# Side-chain substitutions in a minibinder against the MATH domain of PFE0570w

A tryptophan lies in a loop rich in aromatic, proline and acidic residues on the MATH domain of PFE0570w, a MATH and LRR domain-containing protein from Plasmodium falciparum. This loop and its neighbors form the site for an 89-residue helical minibinder. All structures here are predicted, and every binding outcome is inferred from them without measurement.

Target sequence: NGKIELYIPNFWRSIKSVNEIKSLTGNYYDFYYKVLVHPRGNSNDDNYMSAYLEVIKQDFYPSEWVFPNVHFQLTVHNFKNRKNSISSASCWSFTNNSLSRGWQKMISHSKINKVSGFLDESGGLLIKGKV

Starting binder sequence: MSRKLEKESKKLRKDIKKDAKAAVKEVKKNKGMTEKQARKKFREIFRKYMKKLPVFPDPRDYMMVFTQLRKVFEPELNKAKAIARKNNN

A model of the two together, with the target as the first chain:
Amino acid sequence: NGKIELYIPNFWRSIKSVNEIKSLTGNYYDFYYKVLVHPRGNSNDDNYMSAYLEVIKQDFYPSEWVFPNVHFQLTVHNFKNRKNSISSASCWSFTNNSLSRGWQKMISHSKINKVSGFLDESGGLLIKGKV
Amino acid sequence: MSRKLEKESKKLRKDIKKDAKAAVKEVKKNKGMTEKQARKKFREIFRKYMKKLPVFPDPRDYMMVFTQLRKVFEPELNKAKAIARKNNN
Repeated sequence: NGKIELYIPNFWRSIKSVNEIKSLTGNYYDFYYKVLVHPRGNSNDDNYMSAYLEVIKQDFYPSEWVFPNVHFQLTVHNFKNRKNSISSASCWSFTNNSLSRGWQKMISHSKINKVSGFLDESGGLLIKGKV
Repeated sequence: MSRKLEKESKKLRKDIKKDAKAAVKEVKKNKGMTEKQARKKFREIFRKYMKKLPVFPDPRDYMMVFTQLRKVFEPELNKAKAIARKNNN
């Protein structure tokens, strides 16, 4: 609970045709969310992958809602050495008008390779979300 | 969670249940109320109680209490929806 993962197999091939990739839905109590990435960046001209936590609205939520001061962390896993993983953490209040929060420059494309350890042997990338 | 916040949360659970049960009685009395109208009435109740939630130093406690309110509230909403369906069919 409060932890979800998004694995992107064969990263560089998989991202050629998509602007965004989302994990399955996770939850902590009635706070439902996904990890959302823009693998080629927000404008498809970035040298970075961007990553966000996105709230997934539920039918029982009122039309105006807030989850205040949610602490969350996104981690791009390093397969060679876990200590080299790239983690970013924030505290944010999510509302019906503010569904996502994260980092436009989560990880540089120059680091998304096997030598640096951010791709596994199959060329896959793993990003984790924790609430 | 502090004892003060636990007491406040317990009071909110009791109060939302009371309001939800009163809303079920209103749906029973108003034969013209649709399921959509019943859901709207219940959303307004939930919104009222969401606004009454205290500041929680740990936002995970907020999430827990939000869920506790829903769990008290949801059975009454389901009763109201079933009554509204019968009234309109």

In the starting model, binder helix 2 lies beside target Pro62, Glu64 and Trp65, while helix 3 crosses target Tyr28 to Phe31 and Val66 to His71. Each round makes substitutions in the binder and compares the result with the baseline, the best design so far.

## Round 1: phenylalanine 66 to isoleucine

Changing phenylalanine 66 to isoleucine is predicted to weaken binding greatly. The original ring, on helix 3, nestles among target Asp30, Phe60, Tyr61 and Phe67, whereas the variant cannot be placed reliably on the target. A shorter, branched side chain probably fails to fill this aromatic cluster. The starting design remains the baseline.

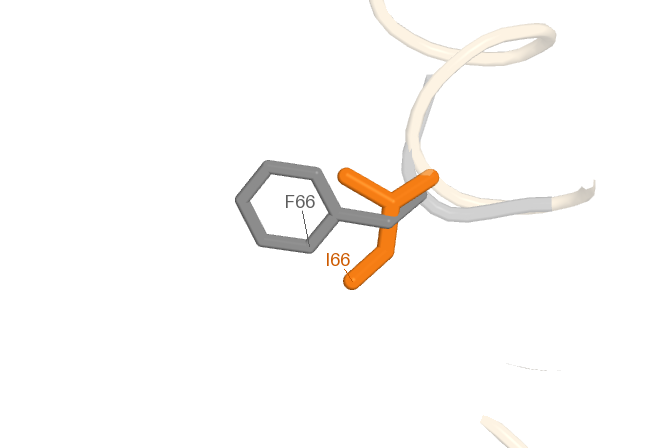
Phenylalanine 66 to isoleucine, with the old binder overlaid on the new pose, the old side chain gray and the new one orange; target residues, blue elsewhere, are too distant to be drawn. Here and below, any dashes link polar atoms that lie close in one sampled model; only those that persist from model to model count as bonds in the text.

## Round 2: methionine 64 to lysine

With methionine 64 to lysine, predicted binding is essentially unchanged. Either side chain rests against target Tyr29, suggesting that the hydrocarbon stem of lysine can stand in for methionine. Some neighboring contacts shift, and the substitution is not kept.

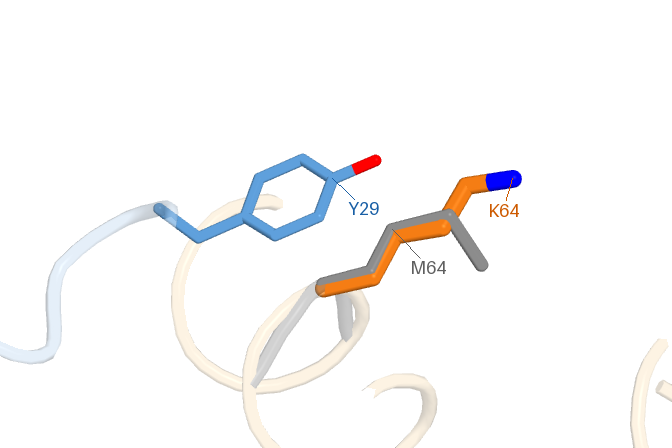
Methionine 64 to lysine, beside target Tyr29.

## Round 3: arginine 47 to leucine and methionine 63 to glutamine

Together, arginine 47 to leucine and methionine 63 to glutamine are computed to be highly unfavorable. In the baseline, binder Arg47 forms a salt bridge with target Glu64, and binder Met63 lies among target Tyr28, Tyr29, Phe31, Phe67 and Val70. The variant yields no dependable complex and is dropped. A polar amide in that hydrophobic patch is a plausible cause, although neither substitution is tested alone.

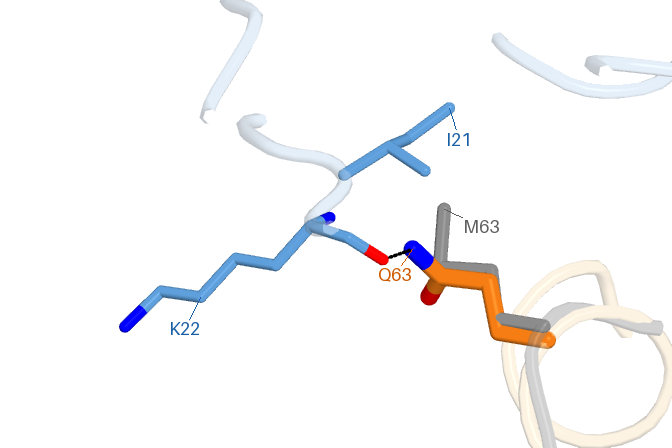
Methionine 63 to glutamine, with the old binder overlaid on the new pose and target Ile21 and Lys22 drawn.

## Round 4: proline 59 to phenylalanine and methionine 63 to valine

Combining proline 59 to phenylalanine with methionine 63 to valine leaves predicted binding about the same. The proline lies along target Asn69, Val70 and His71, while the new ring meets target Tyr28, Phe31, Phe67 and Val70. Valine keeps methionine's aromatic partners but loses target Val70, so the larger residue may compensate for the smaller. The baseline stands.

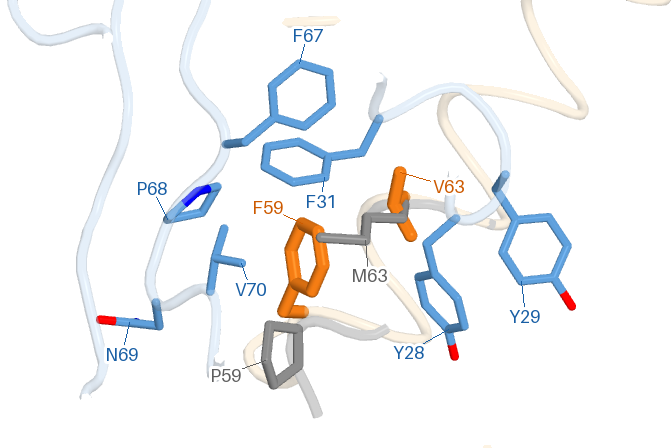
Proline 59 to phenylalanine and methionine 63 to valine, among target Tyr28, Tyr29, Phe31, Phe67 and Val70.

## Round 5: arginine 43 to valine

Changing arginine 43 to valine is predicted to diminish binding. The arginine, on helix 2, only grazes target Asp59, Tyr61 and Pro62, and valine settles against that proline. The contacts do not clearly explain the loss, though a short nonpolar group may be a poor match for this acidic loop. Arginine stays.

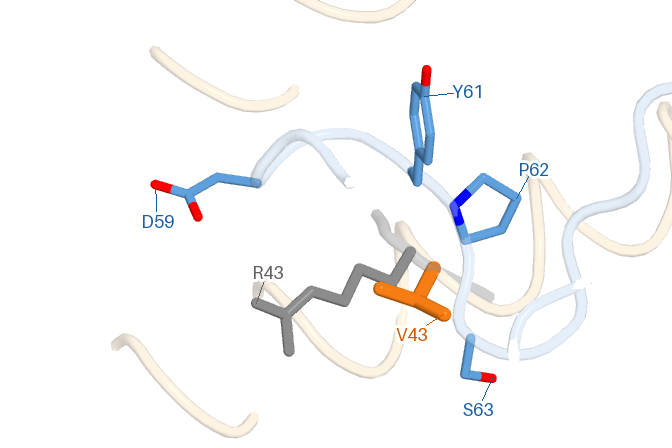
Arginine 43 to valine, near target Asp59, Tyr61, Pro62 and Ser63.

## Round 6: arginine 43 to glutamate and phenylalanine 66 to methionine

With arginine 43 to glutamate and phenylalanine 66 to methionine, predicted binding is sharply reduced. Glutamate touches target Pro62, bringing negative charge to an acidic loop. Methionine retains target Phe67 but gives up the ring's contacts with target Asp30, Phe60 and Tyr61. Either repulsion or poorer packing could be responsible, and both substitutions are discarded.

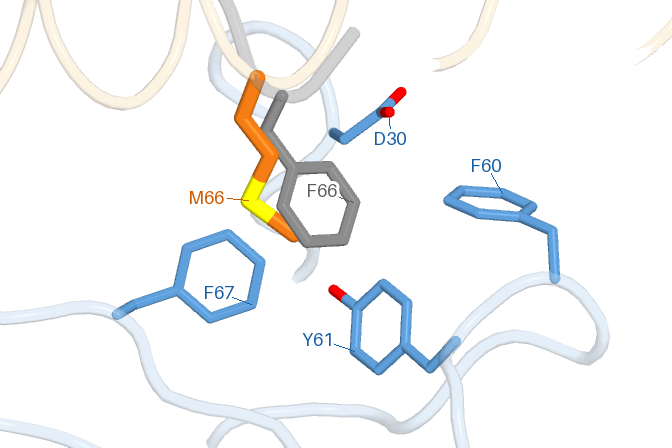
Phenylalanine 66 to methionine, with target Asp30, Phe60, Tyr61 and Phe67.

## Round 7: arginine 60 to glutamate

The substitution of arginine 60 to glutamate is predicted to weaken binding markedly. The arginine, early in helix 3, leans on target Tyr28 and hydrogen-bonds to the backbone of target Val131. Glutamate contacts target Tyr29 and hydrogen-bonds to target Tyr28, but the backbone bond disappears, as does the salt bridge between binder Arg47 and target Glu64. The cost may therefore be spread across the interface, and the baseline is retained.

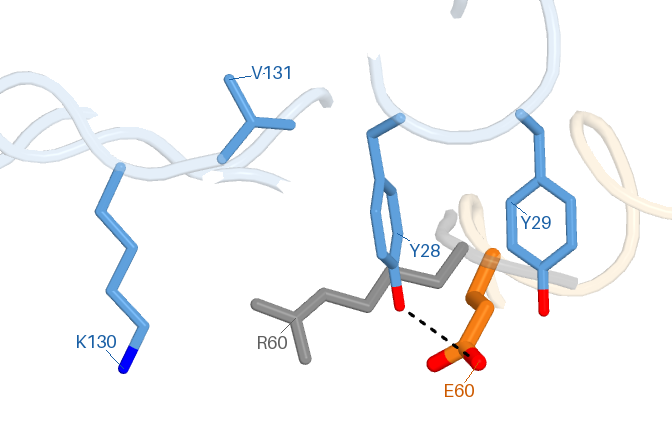
Arginine 60 to glutamate, with target Tyr28, Tyr29, Lys130 and Val131.

## Round 8: arginine 43 to lysine

Changing arginine 43 to lysine is predicted to strengthen binding. Where arginine merely brushes the loop, lysine hydrogen-bonds to the backbone of target Asp59 and Tyr61. Both are positive, so the gain probably reflects geometry, with the compact ammonium group fitting among backbone carbonyls better than the broad guanidinium. This variant becomes the baseline.

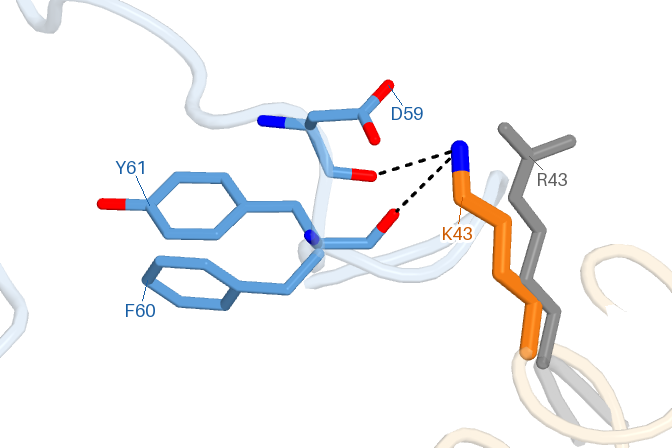
Arginine 43 to lysine, beside target Asp59, Phe60 and Tyr61.

## Round 9: arginine 39 to lysine and phenylalanine 46 to leucine

After arginine 39 to lysine and phenylalanine 46 to leucine, both on helix 2, predicted binding is effectively unchanged. Lysine turns a glancing contact with target Asp59 into a salt bridge, and leucine takes over the ring's contact with target Pro62. Binder Phe66 meanwhile loses target Tyr61, so gains and losses may cancel. The baseline stays as it is.

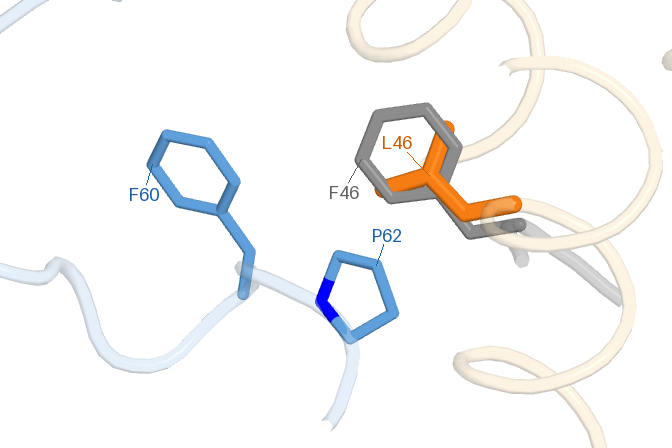
Phenylalanine 46 to leucine, near target Phe60 and Pro62.

## Round 10: methionine 50 to tryptophan and arginine 70 to lysine

Pairing methionine 50 to tryptophan with arginine 70 to lysine is computed to be strongly unfavorable. Tryptophan keeps methionine's contacts with target Pro62 and Trp65, reaches target Tyr61, Val66 and Phe67, and hydrogen-bonds to the valine's backbone. Lysine preserves arginine's salt bridge to target Asp30 and contact with target Phe60. However, binder Lys43 loses its backbone bonds and binder Phe46 leaves target Pro62. The bulky indole may gain contacts at its neighbors' expense, though its effect is not isolated. Neither substitution is kept.

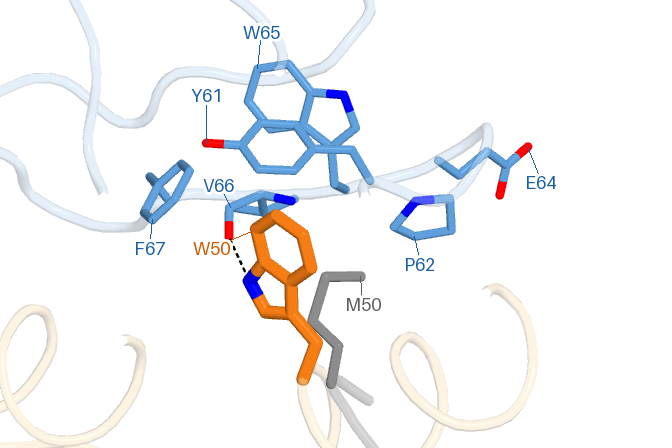
Methionine 50 to tryptophan, against target Tyr61, Pro62, Trp65, Val66 and Phe67.

## Round 11: arginine 47 to histidine and tyrosine 62 to valine

Changing arginine 47 to histidine and tyrosine 62 to valine is predicted to diminish binding severely. The arginine pairs with target Glu64, while the tyrosine lies along target Val66, Phe67 and Pro68 and hydrogen-bonds to the backbone of the first. Valine offers neither that reach nor a hydroxyl, which may matter, but the modelled arrangement is too uncertain to interpret. The pair is set aside.

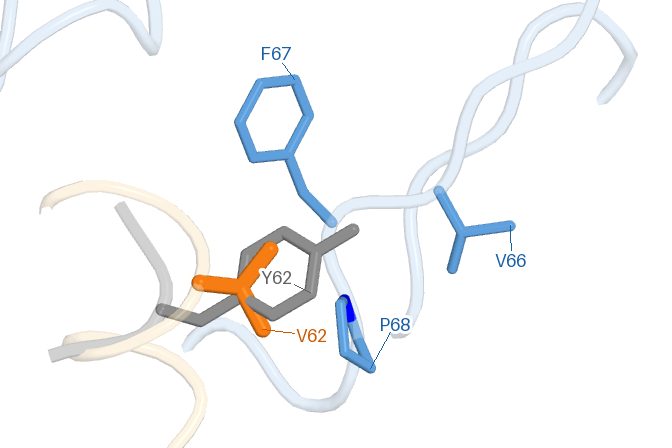
Tyrosine 62 to valine, with target Val66, Phe67 and Pro68.

## Round 12: lysine 43 to tyrosine and arginine 60 to tryptophan

With lysine 43 to tyrosine and arginine 60 to tryptophan, predicted binding is greatly reduced. Tyrosine covers target Phe60, Tyr61 and Pro62, keeping the backbone bond to target Asp59 but losing that to target Tyr61. Tryptophan touches target Tyr28, His71 and Val131 without arginine's backbone bond. Added aromatic surface seems a poor exchange for these polar contacts, and the baseline holds.

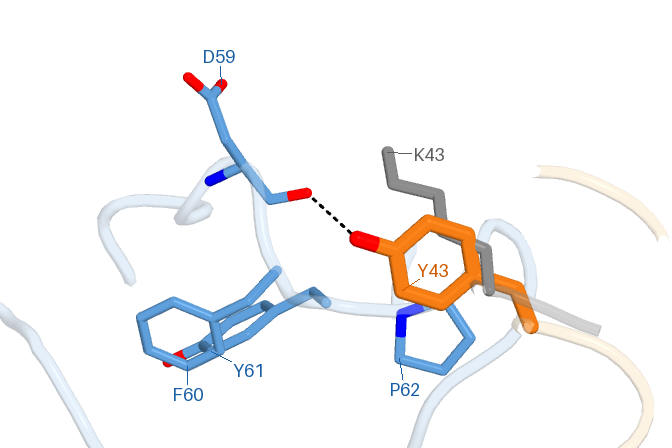
Lysine 43 to tyrosine, beside target Asp59, Phe60, Tyr61 and Pro62.

## Round 13: arginine 60 to proline and methionine 64 to lysine

Together, arginine 60 to proline and methionine 64 to lysine are predicted to weaken binding substantially. The positions still touch target Tyr28 and Tyr29, respectively, but the bond to target Val131 is gone, along with the backbone bonds of binder Lys43. Since the lysine substitution alone is neutral in round 2, suspicion falls on proline, which donates no hydrogen bond and constrains the helix. Both are dropped.

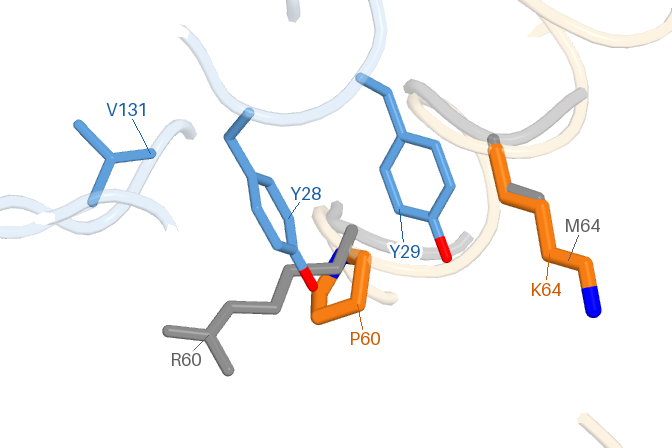
Arginine 60 to proline and methionine 64 to lysine, with target Tyr28, Tyr29 and Val131.

## Round 14: methionine 63 to valine and threonine 67 to serine

Combining methionine 63 to valine with threonine 67 to serine is computed to be very unfavorable. The methionine fills the aromatic patch, and the threonine sits against target Tyr29 and Asp30, hydrogen-bonding to the aspartate's backbone and side chain. No trustworthy complex emerges, and the baseline is kept. Valine lacks the accompanying phenylalanine of round 4 and serine lacks threonine's methyl group, so helix 3 may offer too little nonpolar surface.

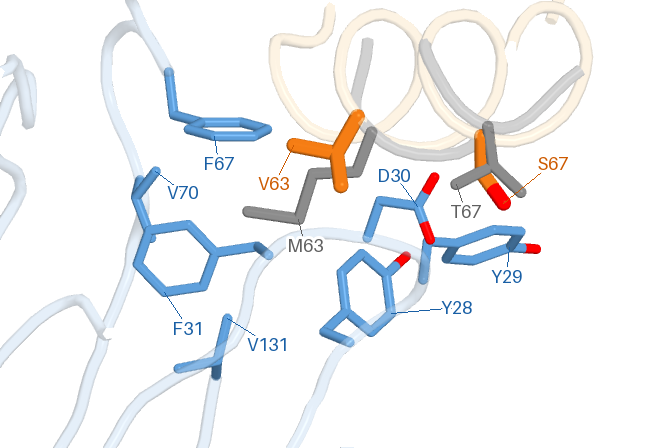
Methionine 63 to valine and threonine 67 to serine, among target Tyr28, Tyr29, Asp30, Phe31 and Phe67.

## Round 15: arginine 60 to aspartate

Changing arginine 60 to aspartate is predicted to diminish binding steeply. Like glutamate, aspartate trades the backbone bond to target Val131 for a hydrogen bond to target Tyr28. Farther away, binder Lys43 loses its backbone bonds and binder Met50 loses target Pro62, suggesting that helix 2 shifts. The substitution is not adopted.

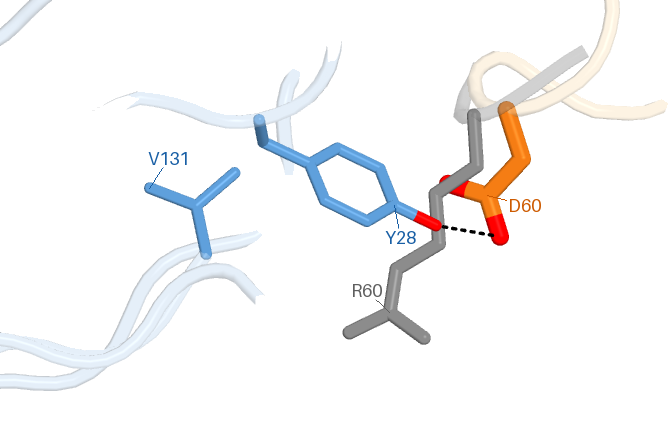
Arginine 60 to aspartate, near target Tyr28 and Val131.

## Round 16: serine 9 to alanine and arginine 47 to glycine

With serine 9 to alanine and arginine 47 to glycine, predicted binding is improved. Position 9, on helix 1, has no persistent target contact in either form. Glycine gives up the salt bridge to target Glu64 and only skims target Pro62, so the contacts do not explain the gain. Alanine might stabilize its helix, or glycine might leave the target loop more room. Both enter the baseline.

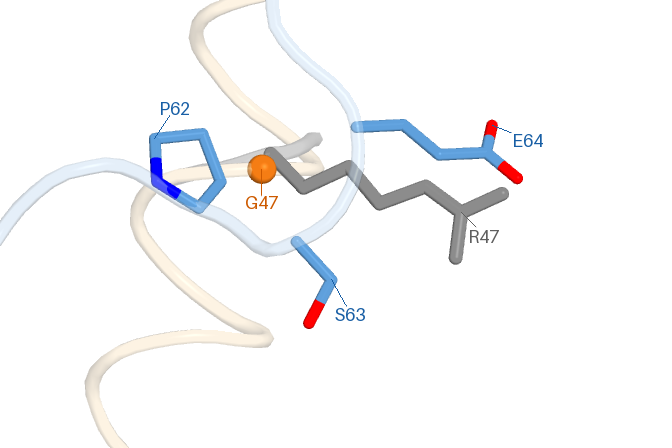
Arginine 47 to glycine, beside target Pro62, Ser63 and Glu64.

## Round 17: arginine 39 to lysine and arginine 60 to aspartate

Pairing arginine 39 to lysine with arginine 60 to aspartate leaves predicted binding roughly unchanged. Lysine forms a salt bridge to target Asp59 where arginine has no lasting contact, and aspartate again bonds to target Tyr28 in place of target Val131. Unlike in round 15, binder Lys43 keeps its backbone bonds. The added bridge or the altered baseline may cushion the charge reversal. The pair is not carried forward.

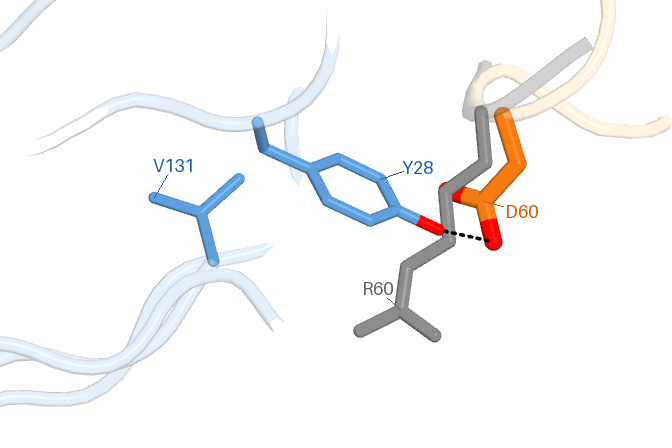
Arginine 60 to aspartate, with target Tyr28 and Val131.

## Round 18: arginine 39 to lysine and phenylalanine 46 to leucine

On the current baseline, arginine 39 to lysine and phenylalanine 46 to leucine are predicted to boost binding slightly. Lysine gains the bridge to target Asp59, and leucine maintains the ring's contacts with target Phe60 and Pro62. Binder Met50 gains target Phe67, while binder Phe66 loses target Tyr61. The same pair is neutral in round 9, so its small benefit may depend on the round 16 substitutions. Both join the baseline.

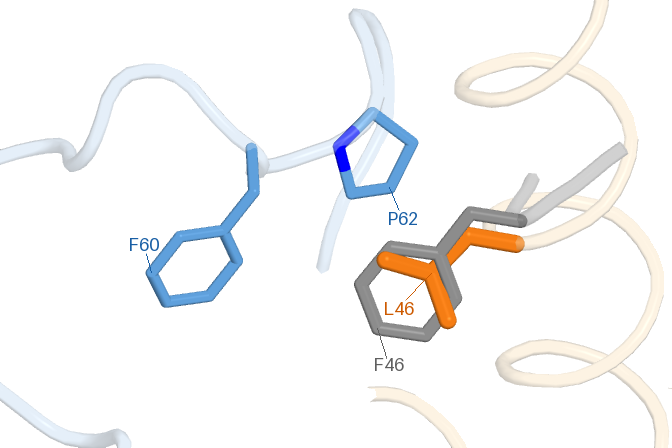
Phenylalanine 46 to leucine, against target Phe60 and Pro62.

## Round 19: threonine 67 to arginine

Changing threonine 67 to arginine is computed to be unfavorable. Arginine still touches target Tyr29 and Asp30, but replaces threonine's hydrogen bonds to the aspartate with a salt bridge. Binder Lys43 also loses its bond to target Tyr61, and binder Phe66 loses target Phe60. A short hydroxyl-bearing residue apparently fits better than a long charged one, and threonine stays.

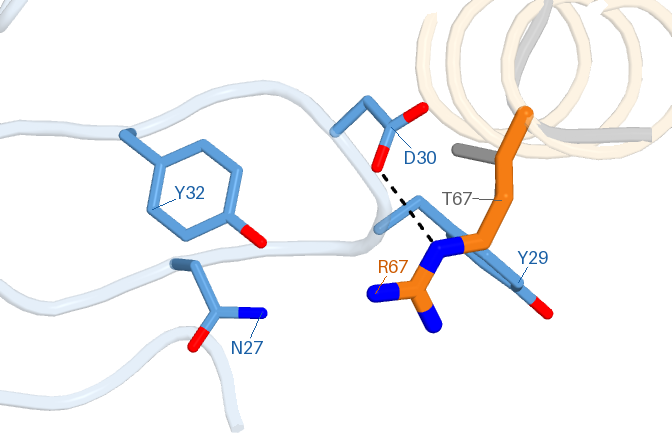
Threonine 67 to arginine, with target Asn27, Tyr29, Asp30 and Tyr32.

## The resulting design and what the target favors

The best design is that of round 18, with predicted binding far stronger than the start's. It carries serine 9 to alanine, arginine 39 to lysine, arginine 43 to lysine, phenylalanine 46 to leucine and arginine 47 to glycine, and its interface is modelled with confidence.

Final binder sequence: MSRKLEKEAKKLRKDIKKDAKAAVKEVKKNKGMTEKQAKKKFKEILGKYMKKLPVFPDPRDYMMVFTQLRKVFEPELNKAKAIARKNNN

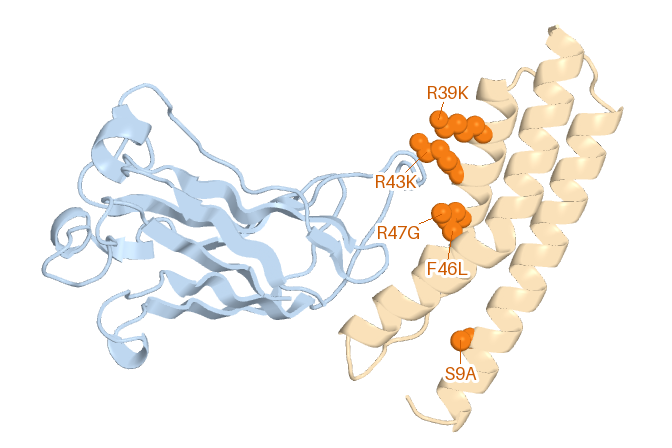
The whole final complex, with the target pale blue, the binder pale orange and side chains that differ from the start as orange spheres.

On binder helix 3, the predictions favor a nonpolar core edged with hydrogen bonds. Binder Phe66 supplies a ring against target Phe60 and Phe67, and binder Met63 fills the adjoining aromatic patch, where valine is tolerated alongside phenylalanine at binder position 59. Binder Tyr62 and Arg60 reach the target backbone, while binder Thr67 and Arg70 engage target Asp30. The evidence for binder positions 62, 63 and 70 comes only from paired substitutions.

On binder helix 2, the clearest preference is for Lys43, bonded to the backbone of the acidic loop. Binder Lys39 and Leu46 help modestly as a pair, binder Met50 provides flexible packing, and the salt bridge from position 47 appears dispensable.

The predictions disfavor replacing the ring at binder position 66, putting arginine at 67 and, in most settings, removing arginine from 60. Variants with bulky aromatics at 43, 50 or 60 also fare poorly despite their new contacts. This target appears to reward side chains that fit its aromatic surface while leaving the hydrogen bonds to its backbone intact.